Target, 2-aminomuconate deaminase from Burkholderiaceae: MDTSDALPAGGHYNKWRVVGDLMFFAGQVPRDDDRKILGETLEEQTVATIRNVQKVLQSAGCDLKDLVQIRAYLADPSDFSRFNSVYAEVMGEIRPPRTMISCQLNGVLVEIDGVAAKPSV

Starting nanobody, numbered sequentially along the chain: QVQLVESGGGPVEAGGSLRLSCAASGRTSIIIFMAWFRQAPGKEREFLSVLDVQDGSTSIADSVKGRFTMSRDPAKITVYLQMNGLKPEDTAVYYCAANTKLPVPGLSGPESYGDWGQGTQVTVSS

Structure prediction before any mutation:
Amino acid sequence: MDTSDALPAGGHYNKWRVVGDLMFFAGQVPRDDDRKILGETLEEQTVATIRNVQKVLQSAGCDLKDLVQIRAYLADPSDFSRFNSVYAEVMGEIRPPRTMISCQLNGVLVEIDGVAAKPSV
Amino acid sequence: QVQLVESGGGPVEAGGSLRLSCAASGRTSIIIFMAWFRQAPGKEREFLSVLDVQDGSTSIADSVKGRFTMSRDPAKITVYLQMNGLKPEDTAVYYCAANTKLPVPGLSGPESYGDWGQGTQVTVSS
């Protein structure tokens, strides 16, 4: 991502960083560039979050297929089954290793961070 | 798991207007994009417009720009195609389509859409 044209991150951190062939991205949440929440339901927020993961990956020349690890954070553990259902539908055959936990989030239902491997040249 | 039902087609005189509707049901919360296509006899399906369900933004094909407009009713997951200045060459079966998967190869390609309605016939007489 070109940081010169981007809105500031929500704090003191980079949205992503490359080390060797690995691209690490900061937690993506279901918010737009003005930090407005995208979607009311868990399903809608999950779709919005995965779309934001895709956007940050693409800014570094990667895409969802290049993910090598993700971590999912849910505000409510009762949402795990619903999250799994929408995640599987949206991601299709893309199945990176995943850790999933519940924890308090800042006004959103879902957050995702992770690592991708840059495509070979 | 997403069902789409088009309505509002029928005969119309050249220069007239129609509004098509597409009602979605089933697992509508996972829909990412909704689109309108049409297919005239002997032709391939032609992309007309797409709506991004997340923010309501739309894009319209150059061939109908200025005459056709896509919109939605957010409360019902219903999308509309307003067609003005209709011409005999607009005669076709009109299809509603939905996408639920990422990545999307191209929003104008019918292969990007996994769910389709049965279509509604629009017939424009001169």

All structures and binding outcomes here are predictions from computer-built interfaces, not measurements.

## Step 1: R27K and L102E

Q: Where does R27K with L102E land relative to the template, our best design so far?

A: Far below it in predicted binding. In the starting binder, R27 in CDR1 hydrogen-bonds to target S85, and L102 in CDR3 nestles against target I50, R51 and V90. The variant cannot be placed reliably. A charge may suit leucine's partly greasy site poorly, but either substitution could be responsible.

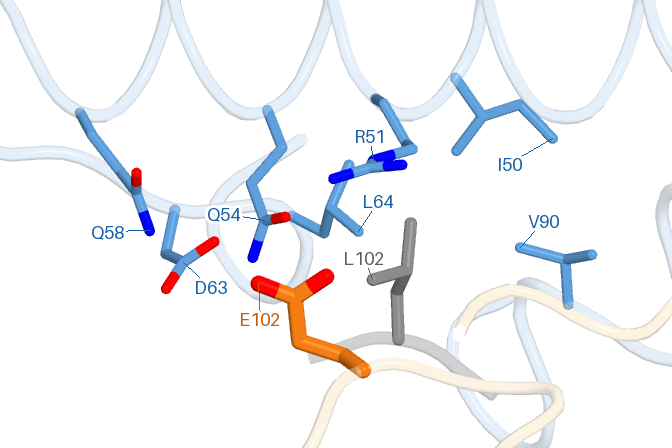
L102E overlaid on the earlier pose, old side chain gray and new orange, with target residues including I50, R51 and V90 in blue. These views use one predicted model apiece and draw its polar contacts as dashes; the description keeps to bonds found in a majority of the models.

## Step 2: D52Y and T100H

Q: Should we expect D52Y with T100H to leave binding intact, or change it?

A: Expect a change for the worse. Tyrosine at CDR2 position 52 touches target R51 but cannot replace aspartate's salt bridge. In CDR3, histidine only grazes target E89, where threonine makes a hydrogen bond. Either loss may matter.

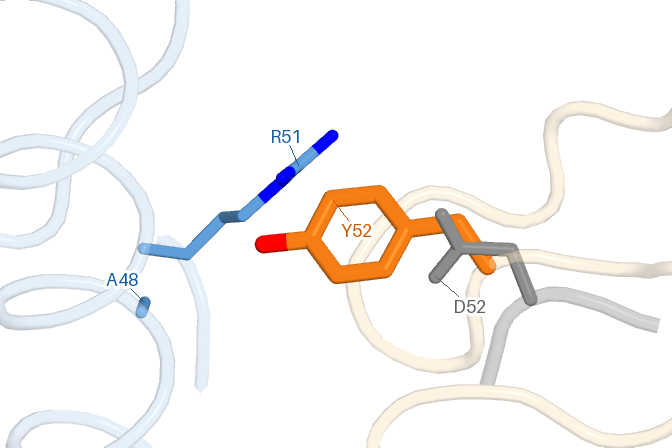
D52Y beside target A48 and R51.

## Step 3: Q54P and N99L

Q: Is the variant with Q54P and N99L predicted to bind less or more avidly?

A: More avidly, by prediction, and it becomes the template. In CDR2, glutamine touches target L38, A48 and R51, while proline keeps only A48. CDR3 position 99 has no lasting contact either way. Elsewhere, binder D55 gains a salt bridge to target K55, and binder I32 and F33 meet target V90 and R51, respectively. These gains may outweigh losses that include binder T100's hydrogen bond.

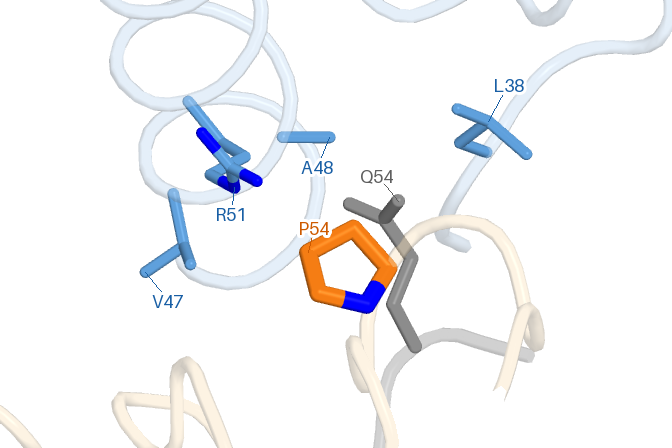
Q54P with target L38, V47, A48 and R51.

## Step 4: D55S and T100F

Q: Is D55S with T100F an improvement over the template?

A: No, predicted binding is much worse. Serine removes the CDR2 charge that pairs with target K55, and phenylalanine adds bulk where threonine only brushes target E89 and V90. With no dependable model of the complex, the cause stays open.

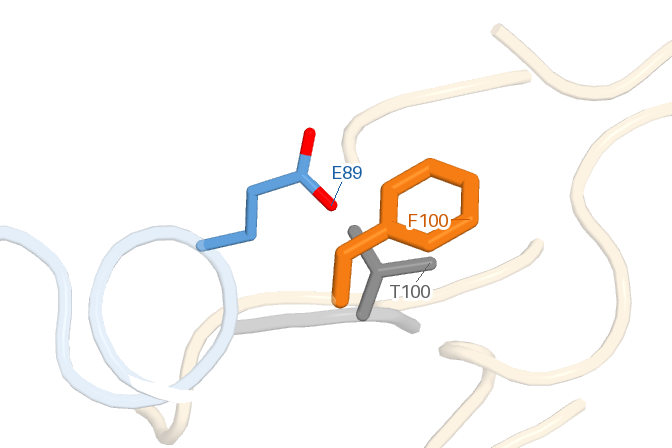
T100F near target E89.

## Step 5: S29G and D55N

Q: Up, down or flat: binding after S29G with D55N?

A: Sharply down in the prediction, with no convincing bound arrangement. S29 in CDR1 skims target E43, E44 and V47, and glycine may loosen that loop. Asparagine keeps aspartate's size without its charge, again suggesting, without proving, that the bridge to target K55 matters.

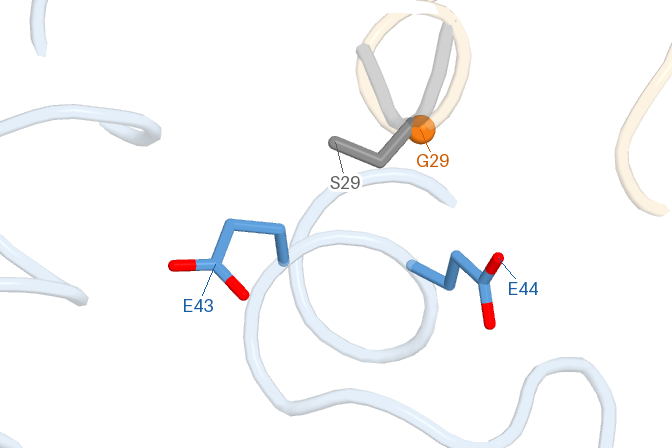
S29G near target E43 and E44.

## Step 6: F33P and D55Y

Q: Consider F33P with D55Y. Does the pair raise, lower or preserve binding?

A: It greatly lowers predicted binding, and the binder's placement becomes uncertain. Gone are the CDR1 ring lying against target R51 and the carboxylate facing target K55. Proline may also distort the backbone.

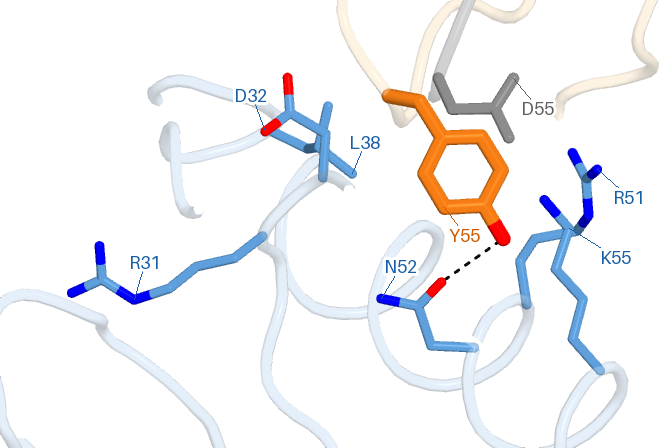
D55Y among target L38, R51, N52 and K55.

## Step 7: R27K and S29T

Q: Where does R27K with S29T land relative to the template?

A: Far below it in modelled binding, although both substitutions are conservative. The template's R27 now forms a salt bridge with target E89, whereas neither new residue holds a target contact. Lysine may lack the reach and hydrogen-bonding geometry of arginine, though threonine could share the blame.

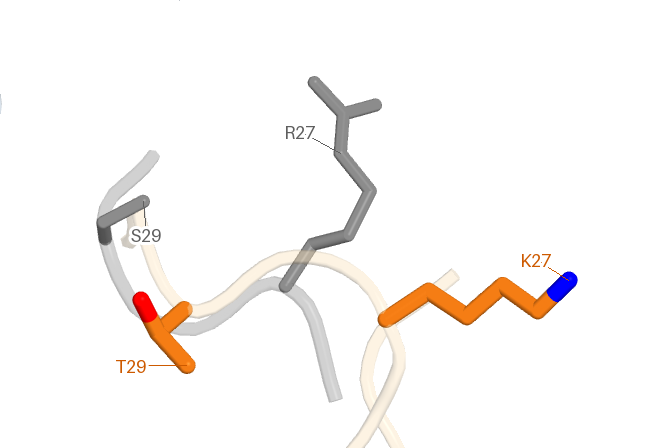
S29T and R27K, with the old binder overlaid on the new pose and no target residue close enough to draw.

## Step 8: D52E

Q: Should we expect D52E to leave binding intact, or change it?

A: Expect a change for the better, so E52 joins the template. Aspartate already forms salt bridges with target R51 and K55. Glutamate keeps both and also rests against R51, while binder T100 regains its hydrogen bond to target E89. The extra methylene probably lets the same charge fit more comfortably.

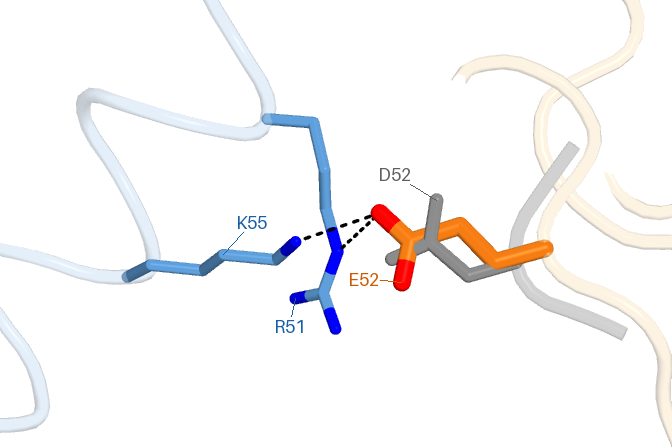
D52E facing target R51 and K55.

## Step 9: P54Q

Q: Does the P54Q variant bind less or more avidly than the template?

A: Much less avidly, as computed. Restoring glutamine trades contact with target A48 for L38, and binder I32 and K101 lose touch with target V90 and G92, respectively. Since binder L99 stays, proline has a value of its own here, perhaps in shaping CDR2.

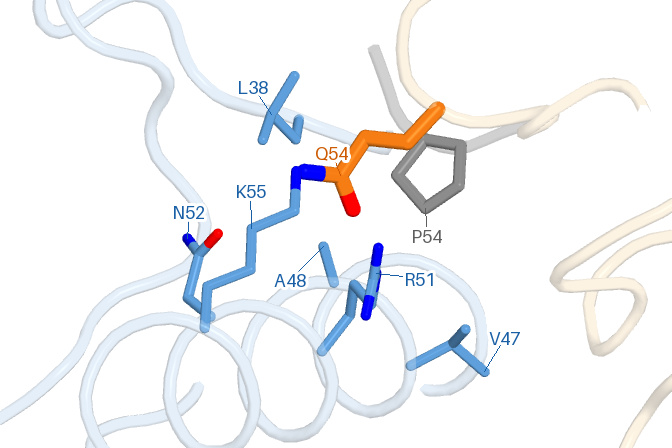
P54Q with target L38, A48 and R51.

## Step 10: F33D

Q: Is F33D an improvement over the template?

A: No, it is a large predicted setback. Aspartate forms a salt bridge with target R51, but the ring's contact with that arginine disappears, as does binder T100's hydrogen bond to target E89. With binder E52 already pairing with R51, an aromatic face may be worth more than another charge.

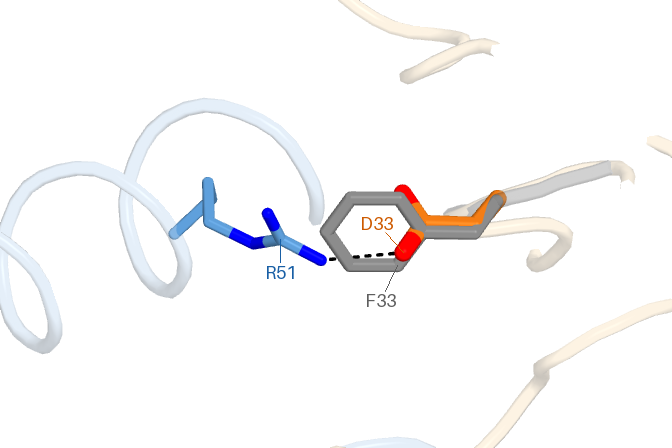
F33D beside target R51.

## Step 11: S29K and F33P

Q: Up, down or flat: binding after S29K with F33P?

A: Predicted binding goes steeply down, and no trustworthy complex emerges. Lysine would seem to suit the nearby target E43 and E44, so suspicion falls on proline, which again takes the ring away from target R51. The pair alone cannot settle this.

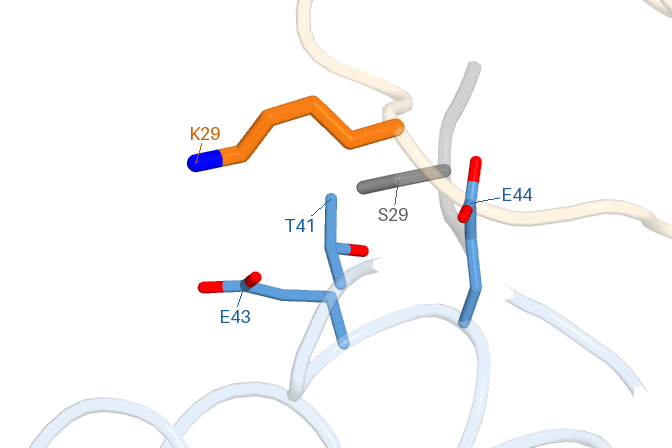
S29K overlaid on the earlier pose, near target T41, E43 and E44.

## Step 12: S29R and F33M

Q: Consider S29R with F33M. Is binding raised, lowered or preserved?

A: Greatly lowered, in the model. Arginine reaches target T41 and forms a salt bridge with E43, but also approaches the like charge of target R82. Methionine still touches target R51, yet binder E52 fits less closely there and binder T100 loses its hydrogen bond. Repulsion, the missing ring or both could explain this.

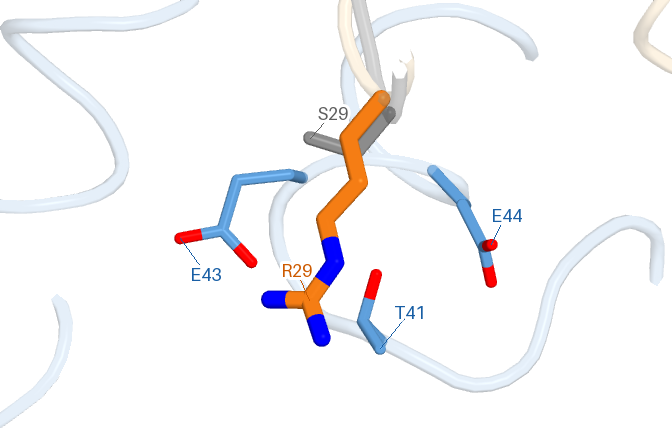
S29R with target T41, E43 and E44.

## Step 13: E52R

Q: Where does E52R land relative to the template?

A: Far below it in predicted binding, with no reliable placement. A positive side chain replaces the glutamate that pairs with target R51 and K55, most likely turning attraction into repulsion.

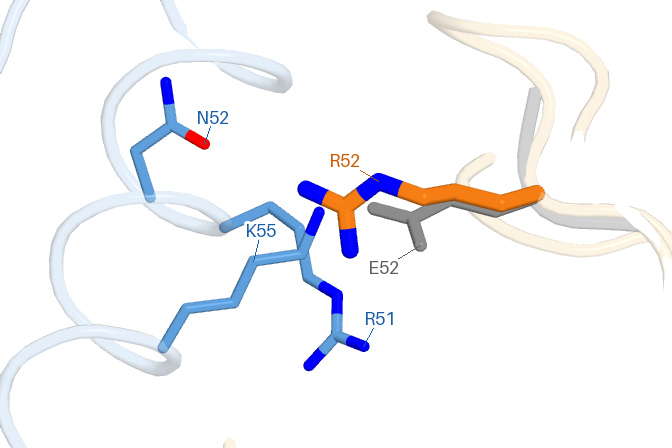
E52R overlaid on the earlier pose, near target R51, N52 and K55.

## Step 14: S29K and I30R

Q: Should we expect S29K with I30R to leave binding intact, or change it?

A: Expect a change for the better, and both enter the template. Lysine settles against target T41 and E44, where serine offers little. Isoleucine simply touches target V86 and E89, whereas arginine keeps V86, hydrogen-bonds to S85 and forms a salt bridge with E89. Long basic side chains appear to suit this acidic surface, though neither can be credited alone.

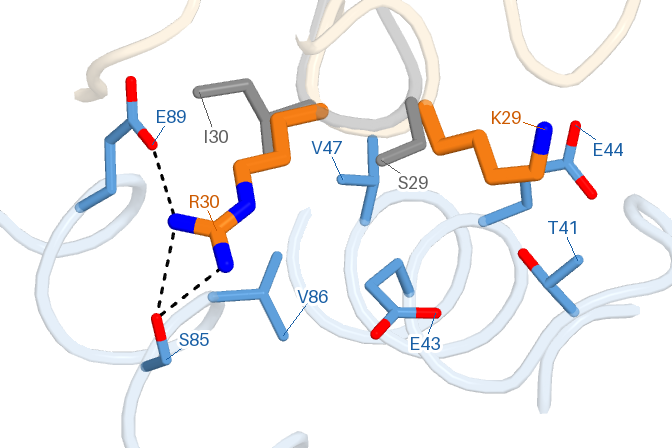
I30R and S29K with target T41, E44, S85, V86 and E89.

## Step 15: P54L

Q: Would you say the P54L variant binds less or more avidly?

A: Less avidly, by prediction. Proline now lies against target L38 and A48. Leucine touches target E44, V47 and A48, while binder D55 loses contact with target L38. As with glutamine, giving up proline's backbone constraint may be the cost.

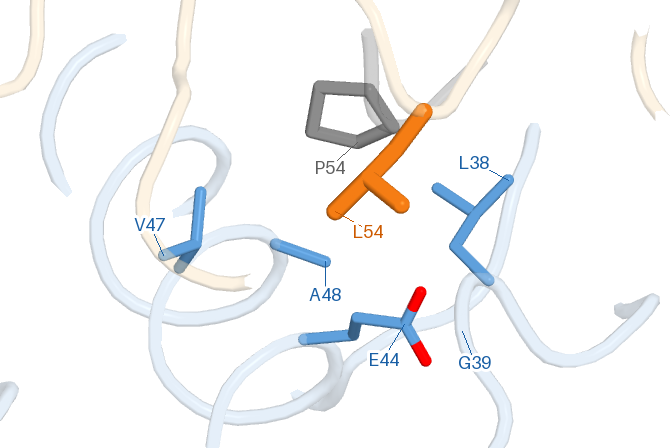
P54L among target L38, E44, V47 and A48.

## Step 16: L102R

Q: Is L102R an improvement over the template?

A: No, computed binding is far worse, and the bound geometry is unresolved. Leucine sits among target R51, Q54, L64 and V90, its backbone hydrogen-bonded to that of V90. Together with the earlier glutamate variant, this suggests a site that tolerates neither charge.

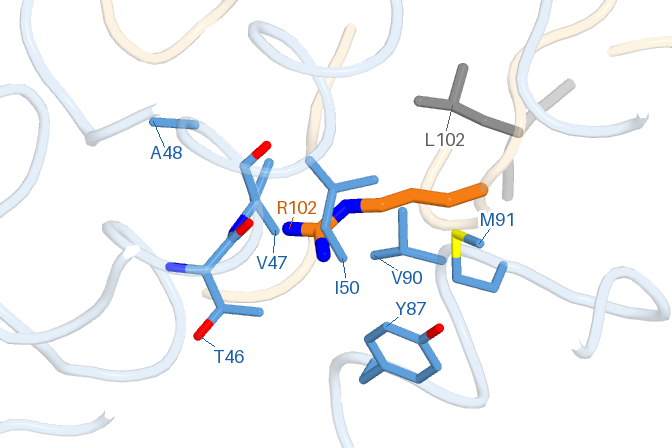
L102R overlaid on the earlier pose, with target V47, I50, Y87, V90 and M91.

## Step 17: K101S

Q: Up, down or flat: binding after K101S?

A: Down, as predicted, so the template keeps K101. This CDR3 lysine leans on target G92, whereas serine hydrogen-bonds to the backbone of target E89. That bond apparently does not repay the loss of length or positive charge.

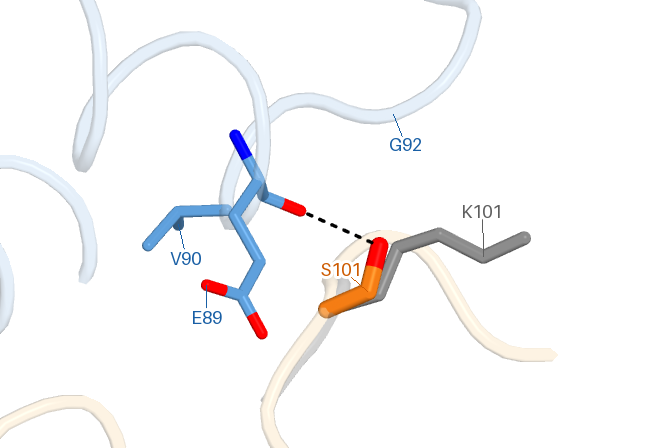
K101S beside target E89, V90 and G92.

## What this target wants

The best design carries S29K, I30R, D52E, Q54P and N99L, and is predicted to bind far better than the start.

Final sequence: QVQLVESGGGPVEAGGSLRLSCAASGRTKRIIFMAWFRQAPGKEREFLSVLEVPDGSTSIADSVKGRFTMSRDPAKITVYLQMNGLKPEDTAVYYCAALTKLPVPGLSGPESYGDWGQGTQVTVSS

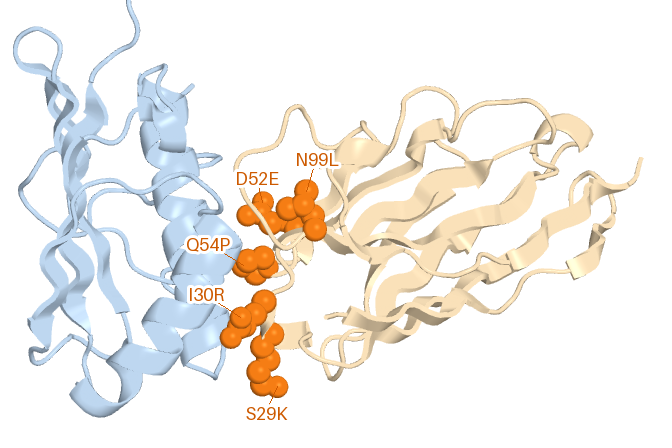
The final complex, target pale blue and binder pale orange, with side chains that differ from the start as orange spheres.

The predictions favor matching charge patch by patch. Acidic E52 and D55 on the binder face target R51 and K55, while basic K29 and R30 lie by target E44 and E89, respectively. They also favor an aromatic ring at binder position 33 against target R51, proline at 54 against target L38 and A48, and nonpolar I32 and L102 around target V90. Binder T100 adds a hydrogen bond to target E89, and lysine outperforms serine at 101.

The same predictions argue against a positive charge at binder position 52, a charge at 102, or replacing F33 or P54. Neutralizing D55 and making R27K also look risky, though both are seen only in paired substitutions. A new salt bridge or hydrogen bond should always be weighed against the contacts it displaces.